Side-chain swaps in a minibinder against a Bacteroidota ATP-binding protein

The target is an ATP-binding protein from a Bacteroidota bacterium: MEKKNSSVIRIALIGPESTAKSTLAEALAKYYNTVWVKEYSREYLSTLNRKYTLSDILTIAQQQLHQEKEALKNARSLLFADTELIISKVWCEDVFKTCPDWIMQQIPEYKYDLYLLTYPDLPWEHDAVRENPNRRMFFFDWYEKELKSIDAEYVIIKGEGDQRLENCITAIENFITHSKLKS

The starting binder is: MEFDFAEARRRLRAMSKGERAEYKREVLRELQAEADALGGSEEDARHRLRISVMADIVRRMGN

This is the structural model for those sequences.
């Protein structure tokens, strides 16, 4: 599907784990009386009876994009995507040290109007064994680099609870009225 | 365009039902005038999209 639905502004949530992407996407869709696209990877991996491979990430990415294209048919004014293809690229590169060409090609071709990059400032569950909070900042910095590399319009989202949602709303509405801060 | 959604919501919370309807009509009129002033450029087409989205949000405020 090409980028021809001119009546909808597409907004993606991108960010590390435990930064409330799904909660925010759902709340934003409710607030604006529109639809959101749930992250497909969780459903896919929950039913997989084997170790996932690079091919599985490609399959997930393809289905994620397909589900978004279907959701656009029901969107009013805005559509919110819980995750998008930059996360797929980072996932491929982090785990398998490569990324399928299809994913690389789709990122600039299916660019969102606005990205909400969620900052890892929320409490996390400590892994009693050995997990390290630095991985969330590692991914955050990587996502920001990727966004810059495609000249994406993005806003970093900080804060907790209702304030975090309010900050998303502010960013969206500033974008809508001015598209960029000083264009 | 200098529209401020937060200010608009704040004003609407202090208004009666009739006052809200009148305020929204005035805002929508202003948005339509801005859209009508746009030309045919690609930049203007994107601006028209943003105005359309703003109008849709305003129509649903306070419902």
């Amino acid at each position: 599907m090409e980028k021809k639905n001119s009546s909808v502004i597409r907004i993606a949530l991108i960010g590390p784990e435990s930064t409330a992407k799904s909660t925010l996407a759902e709340a934003l869709a409710k607030y604006y009386n529109t639809v959101w696209v749930k992250e497909y990877s969780r459903e896919y991996l929950s039913t997989l009876n084997r170790k996932y491979t690079l091919s599985d990430i490609l399959t997930i990415a393809q289905q994620q994009l397909h589900q978004e294209k279907e959701a656009l048919k029901n969107a009013r004014s805005l559509l919110f995507a819980d995750t998008e293809l930059i996360i797929s690229k980072v996932w491929c590169e982090d785990v398998f040290k490569t990324c399928p060409d299809w994913i690389m090609q789709q990122i600039p071709e299916y660019k969102y109007d606005l990205y909400l990059l969620t900052y890892p400032d929320l409490p996390w569950e400590h892994d009693a064994v050995r997990e390290n909070p630095n991985r969330r900042m590692f991914f955050f910095d990587w996502y920001e680099k990727e966004l810059k590399s495609i000249d994406a319009e993005y806003v970093i989202i900080k804060g907790e609870g209702d304030q975090r949602l309010e900050n998303c709303i502010t960013a969206i509405e500033n974008f809508i009225t001015h598209s960029k801060l000083k264009s | 365009m200098e529209f401020d959604f937060a200010e608009a919501r704040r004003r609407l919370r202090a208004m009666s039902k009739g006052e809200r309807a009148e305020y929204k009509r005035e805002v929508l009129r202003e948005l339509q005038a801005e859209a009508d002033a746009l030309g045919g450029s690609e930049e203007d087409a994107r601006h028209r999209l943003r105005i359309s989205v703003m109008a849709d949000i305003v129509r649903r405020m306070g419902n």

All structures and binding changes described here are computational predictions, not laboratory observations.

Q: Does the design with M1Q, R46Y and V53I retain less affinity than the starting binder?

A: No, it is predicted to hold more. On the binder's third helix, R46 has no steady partner, whereas Y46 lies against target I9, D113 and L181 and hydrogen-bonds to D113. Binder I53 meets the same target residues as valine did, and position 1 stays out of contact. The tyrosine is the likeliest contributor, though it is not tested alone. This design becomes the reference, the best so far and the base for further swaps.

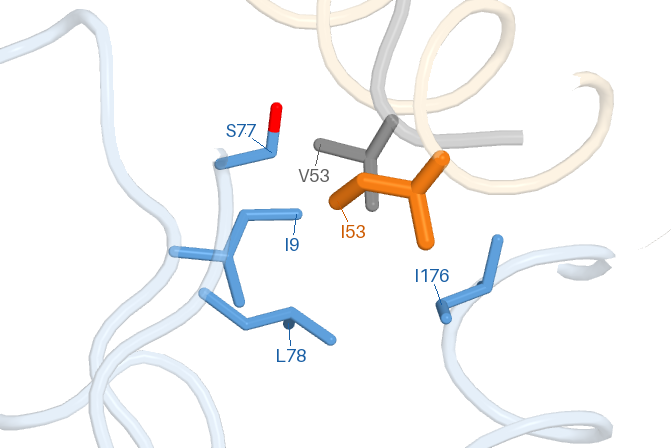
V53I beside target I9, S77, L78 and I176, with the old side chain gray, the new one orange and target residues blue. Only one of the repeated predictions is pictured each time, with dashes for its possible hydrogen bonds; the discussion ignores those that don't recur across predictions.

Q: Could R60N give the binder a tighter hold on the target?

A: No, the modelled hold is looser. Binder R60, late in helix 3, hydrogen-bonds to the backbone of target Y31 and rests against Y32. Asparagine keeps neither contact, probably because it is too short. That loss seems to outweigh any relief from removing a positive charge near target R76. The reference stands.

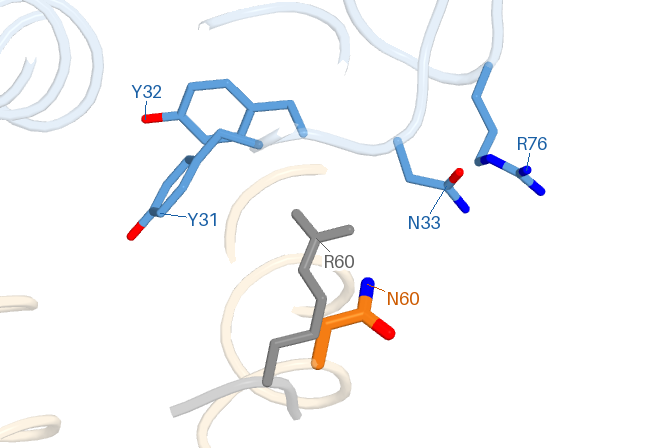
R60N with target Y31, Y32, N33 and R76.

Q: Up, down or flat: where does binding go after R9E, E43F and D56S?

A: Far down, by prediction, so the reference stays. In the reference, binder R9 on helix 1 forms a salt bridge with target E173, and binder D56 on helix 3 forms one with target R76, while binder E43 has no steady contact. The new design cannot be placed reliably on the target. Breaking both charge pairs is a plausible cause, but the three swaps cannot be separated.

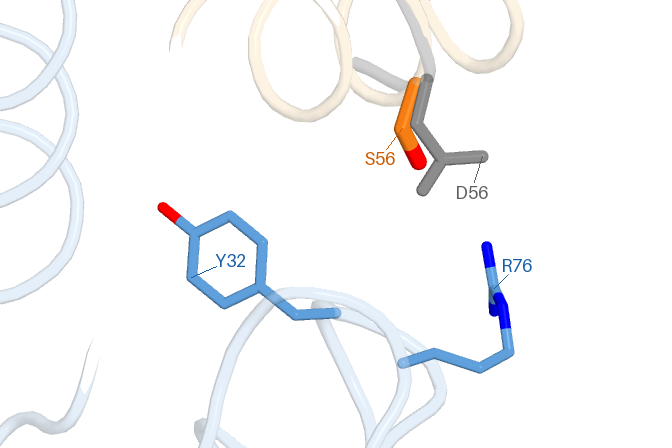
D56S laid onto the reference's pose, with target Y32 and R76.

Q: Is it true that A45E with H47R would impair recognition of the target?

A: Not true; recognition is expected to improve. On helix 3, binder H47 makes no lasting contact, but R47 donates a hydrogen bond to the backbone of target T177. A target helix ends there, and such ends expose carbonyl oxygens that suit a long, positive side chain. Binder position 45 stays off the target, though an indirect contribution is possible. Both swaps enter the reference.

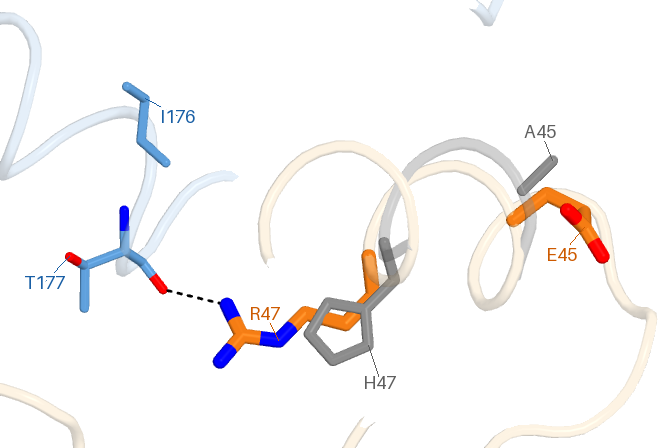
H47R and A45E with target I176 and T177.

Q: What effect do Y46R and R60N have on affinity?

A: Computed affinity decreases sharply. Binder Y46 sits against target I9, K180 and L181 and hydrogen-bonds to D113, whereas arginine only grazes L181. Binder N60 gives up arginine's light contacts with target Y31, Y32 and N33. R60N is already unfavorable alone, and losing the ring probably adds to the cost. Neither swap is kept.

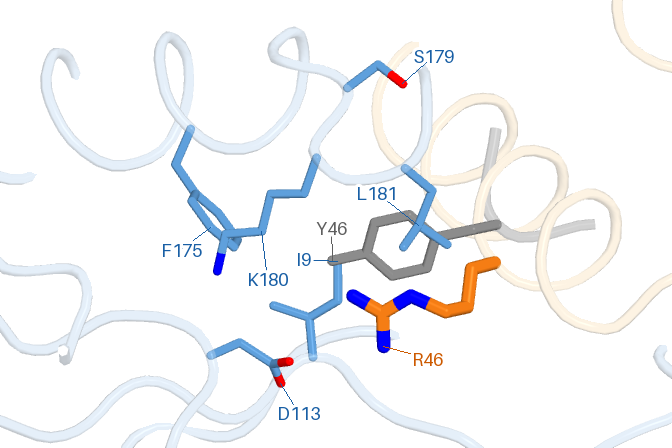
Y46R with target I9, D113, F175, S179, K180 and L181.

Q: May I ask whether the design with E43Y and R47H binds less or more avidly than the reference?

A: Less avidly, the prediction says. Here binder E43 touches target K180 and L181 and hydrogen-bonds to the latter's backbone, none of which tyrosine does. Binder H47 loses the backbone bond to target T177 and merely brushes S179. This fits a useful role for R47, although again two positions change together. The reference is unchanged.

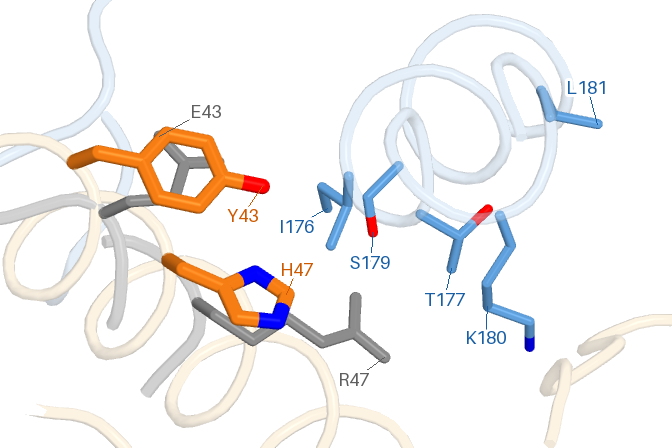
R47H and E43Y with target I176, T177, S179, K180 and L181.

Q: Does the design with E2F and L49V retain less affinity than the reference?

A: Yes, it is predicted to retain far less. In the binder's opening loop, F2 trades a hydrogen bond to target H178 for contact along T177 to S179. On helix 3, binder V49 keeps leucine's partners, target S7 and I9, and adds S77, but binder I53 loses target I9. The shorter, branched valine may seat the helix less well, though the contacts hardly explain so large a drop. Both swaps are discarded.

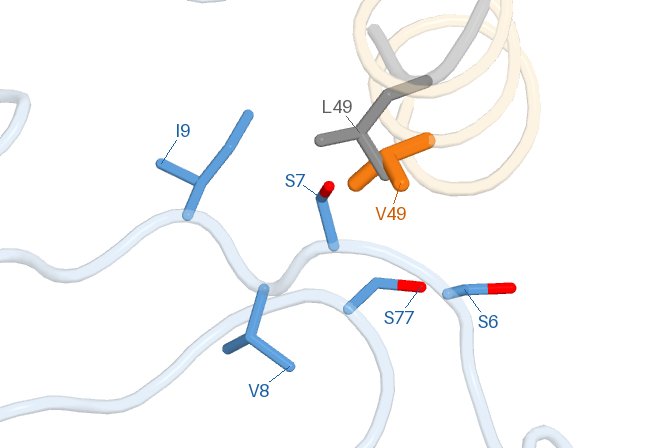
L49V with target S6, S7, V8, I9 and S77.

Q: Could I53V tighten the binder's hold?

A: Yes, the modelled hold is tighter. Binder V53 still nestles against target I9, S77 and L78, though no longer I176. Meanwhile, binder R47 gains a hydrogen bond to the backbone of target I176, and binder D56 gains one to target S77. The smaller side chain may let helix 3 settle more comfortably, which suggests that the first design improved despite V53I. Valine returns to the reference.

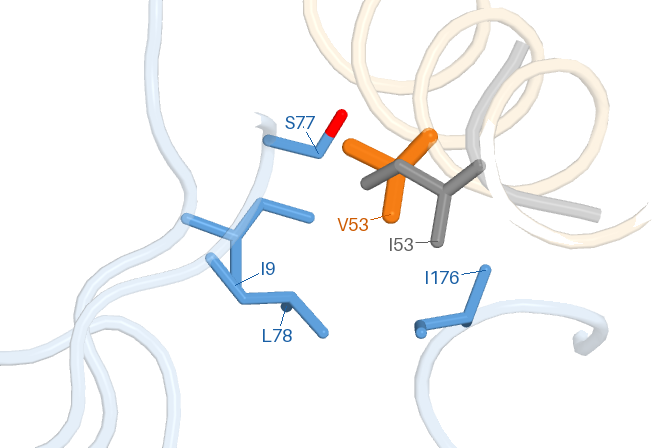
I53V with target I9, S77, L78 and I176.

Q: Is binding up, down or flat after R50N?

A: Down, as computed. Binder R50, midway along helix 3, lies against target I9, I176 and L181 and hydrogen-bonds to the backbones of I176 and H178. Asparagine offers only a bond to target S179, and binder Y46 also shifts from target D113 to S179. Arginine apparently suits this spot by combining a long nonpolar stem with a hydrogen-bonding tip. The reference keeps it.

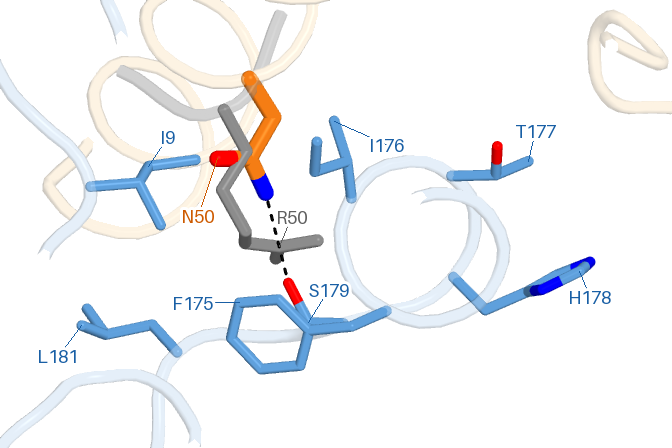
R50N with target I9, F175 to S179, and L181.

Q: E2K, E22A and Y46E would impair recognition of the target. True?

A: True, predicted recognition is impaired. Binder K2 loses contact with target H178, and binder E46 loses target D113 and L181, perhaps repelled by the aspartate. Binder R47 and R50 also lose their bonds to the target's I176 backbone. Position 22, on binder helix 2, has no steady contact either way. None of the swaps is carried forward.

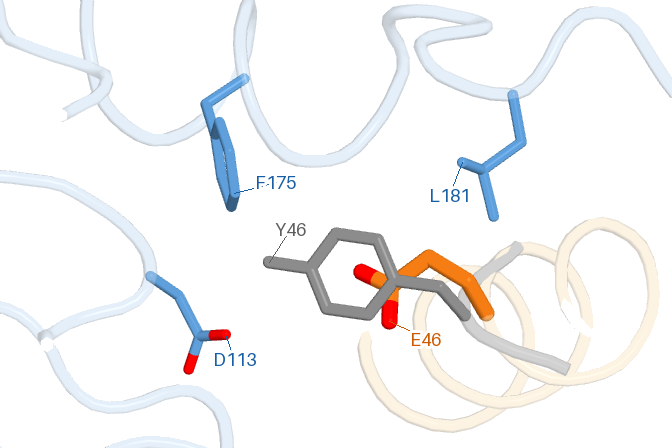
Y46E with target D113, F175 and L181.

Q: How does affinity respond to E43A, Y46R and V53M?

A: It is expected to decrease greatly. Binder E43 only skims target K180 in the reference, so the likelier causes are losing the tyrosine beside target D113 and L181 and crowding methionine against target I9, S77 and L78. No dependable placement emerges to confirm either idea. The reference stays.

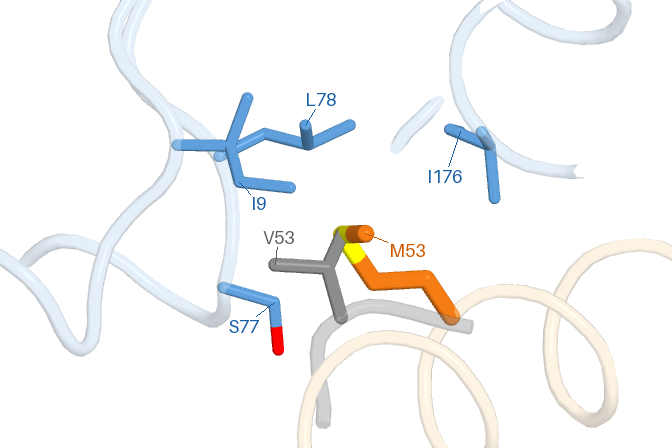
V53M with target I9, S77, L78 and I176.

Q: Would you tell me whether F5W, R9Y and R50I make the design bind less or more avidly?

A: Much less avidly, in the prediction. On binder helix 1, W5 stays against target E173 and replaces packing against T177 with a hydrogen bond. Binder Y9 hydrogen-bonds to target Y31 and E173 but cannot supply arginine's salt bridge. Binder I50 still meets target I9 and I176, yet loses L181 and the backbone bonds. The missing arginines plausibly matter most, though no swap is isolated. The reference stands.

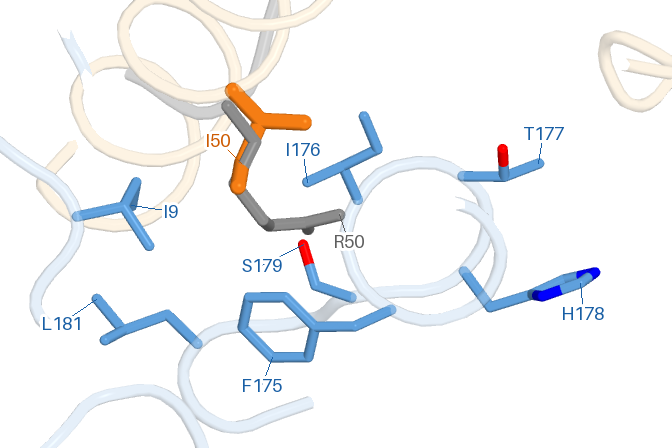
R50I with target I9, F175 to S179, and L181.

Q: With E2D, F3Y and E43R, does the binder retain less affinity?

A: Yes, its computed affinity is lower. Binder D2 keeps contact with target H178 and adds hydrogen bonds to H178 and S179, while binder Y3, like phenylalanine, only brushes target T177. Binder R43 loses a faint contact with target K180, possibly through charge repulsion, and binder R47 loses its bond to the target's I176 backbone. These mixed changes give no clear explanation. The swaps are dropped.

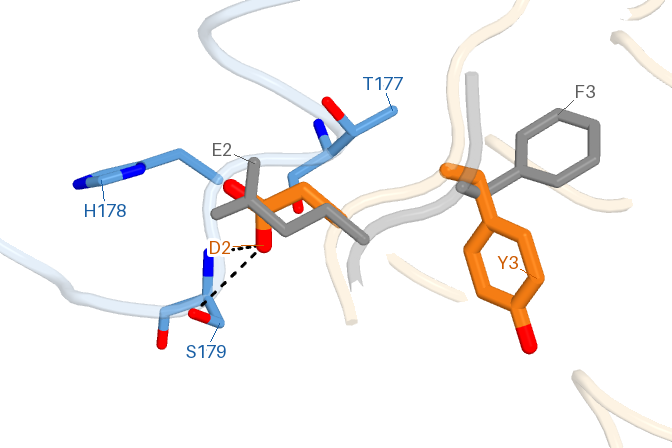
E2D and F3Y with target T177, H178 and S179.

Q: Could V53Y give a tighter hold on the target?

A: No, the predicted hold is far looser. Binder V53 fits against target I9, S77 and L78, whereas the tyrosine design finds no trustworthy bound arrangement. The ring is probably too bulky for a site where even isoleucine fares worse than valine. The reference keeps V53.

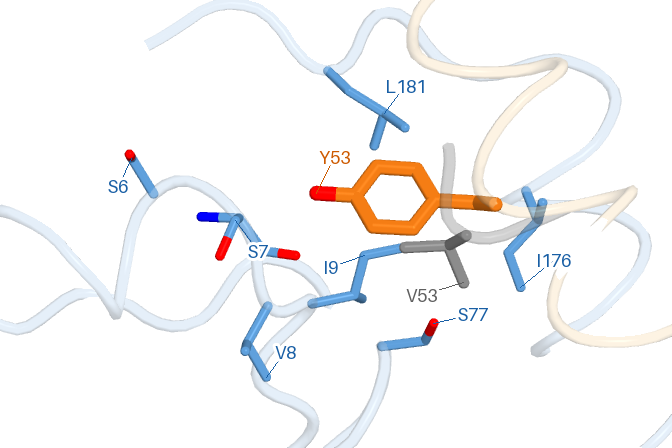
V53Y with target S6 to I9, S77, I176 and L181.

Q: Up, down or flat: binding after Y46L?

A: Down, as modelled. Leucine keeps neither tyrosine's hydrogen bond to target D113 nor its packing with D113 and L181. Binder R47 and R50 lose their bonds to the target's I176 backbone, and R50 also leaves target I9. Hydrophobic character alone thus seems insufficient without tyrosine's reach or hydroxyl. The reference keeps Y46.

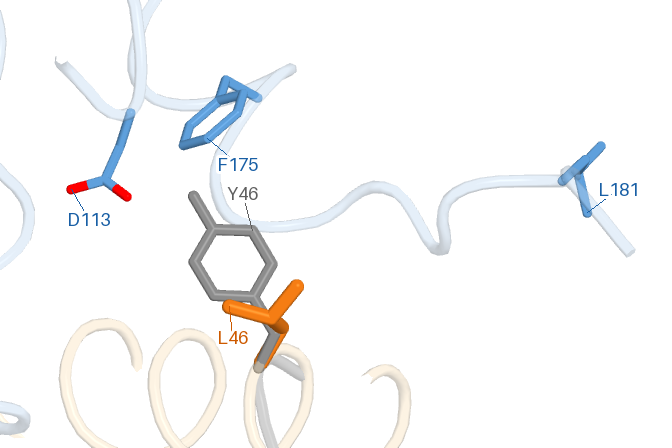
Y46L with target D113, F175 and L181.

The best design overall carries M1Q, A45E, R46Y and H47R. It is predicted to bind far better than the start, with a confidently modelled interface: QEFDFAEARRRLRAMSKGERAEYKREVLRELQAEADALGGSEEDEYRRLRISVMADIVRRMGN

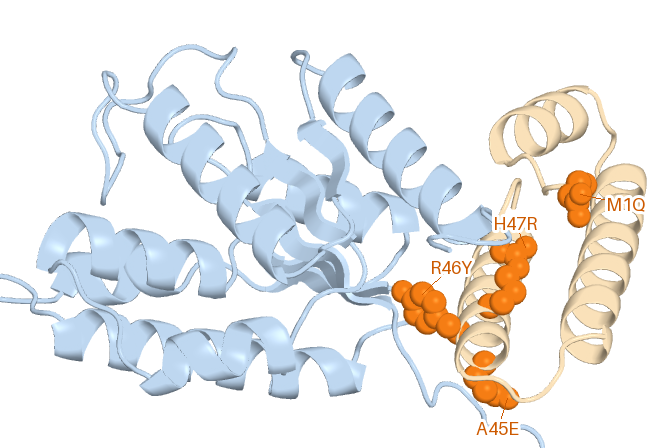
The final complex, with the target pale blue, the binder pale orange and side chains that differ from the start as orange spheres.

Against this target, the predictions favor an interface carried mainly by binder helix 3. They prefer tyrosine at 46, reaching target D113 and L181, and arginines at 47 and 50, bonding to the target backbone from I176 to H178. Position 53 does best with a small valine against target I9, S77 and L78, and position 60 with arginine near target Y32.

Less certainly, since they change only alongside other swaps, the predictions favor keeping binder R9 and D56 for salt bridges to target E173 and R76, and binder F5 and L49 for nonpolar packing. Binder M54 and I57 also pack against the target but are untested. The swaps to avoid are larger side chains at 53, shorter ones at 50 or 60, leucine or a charged residue at 46, and probably anything that breaks the salt bridges.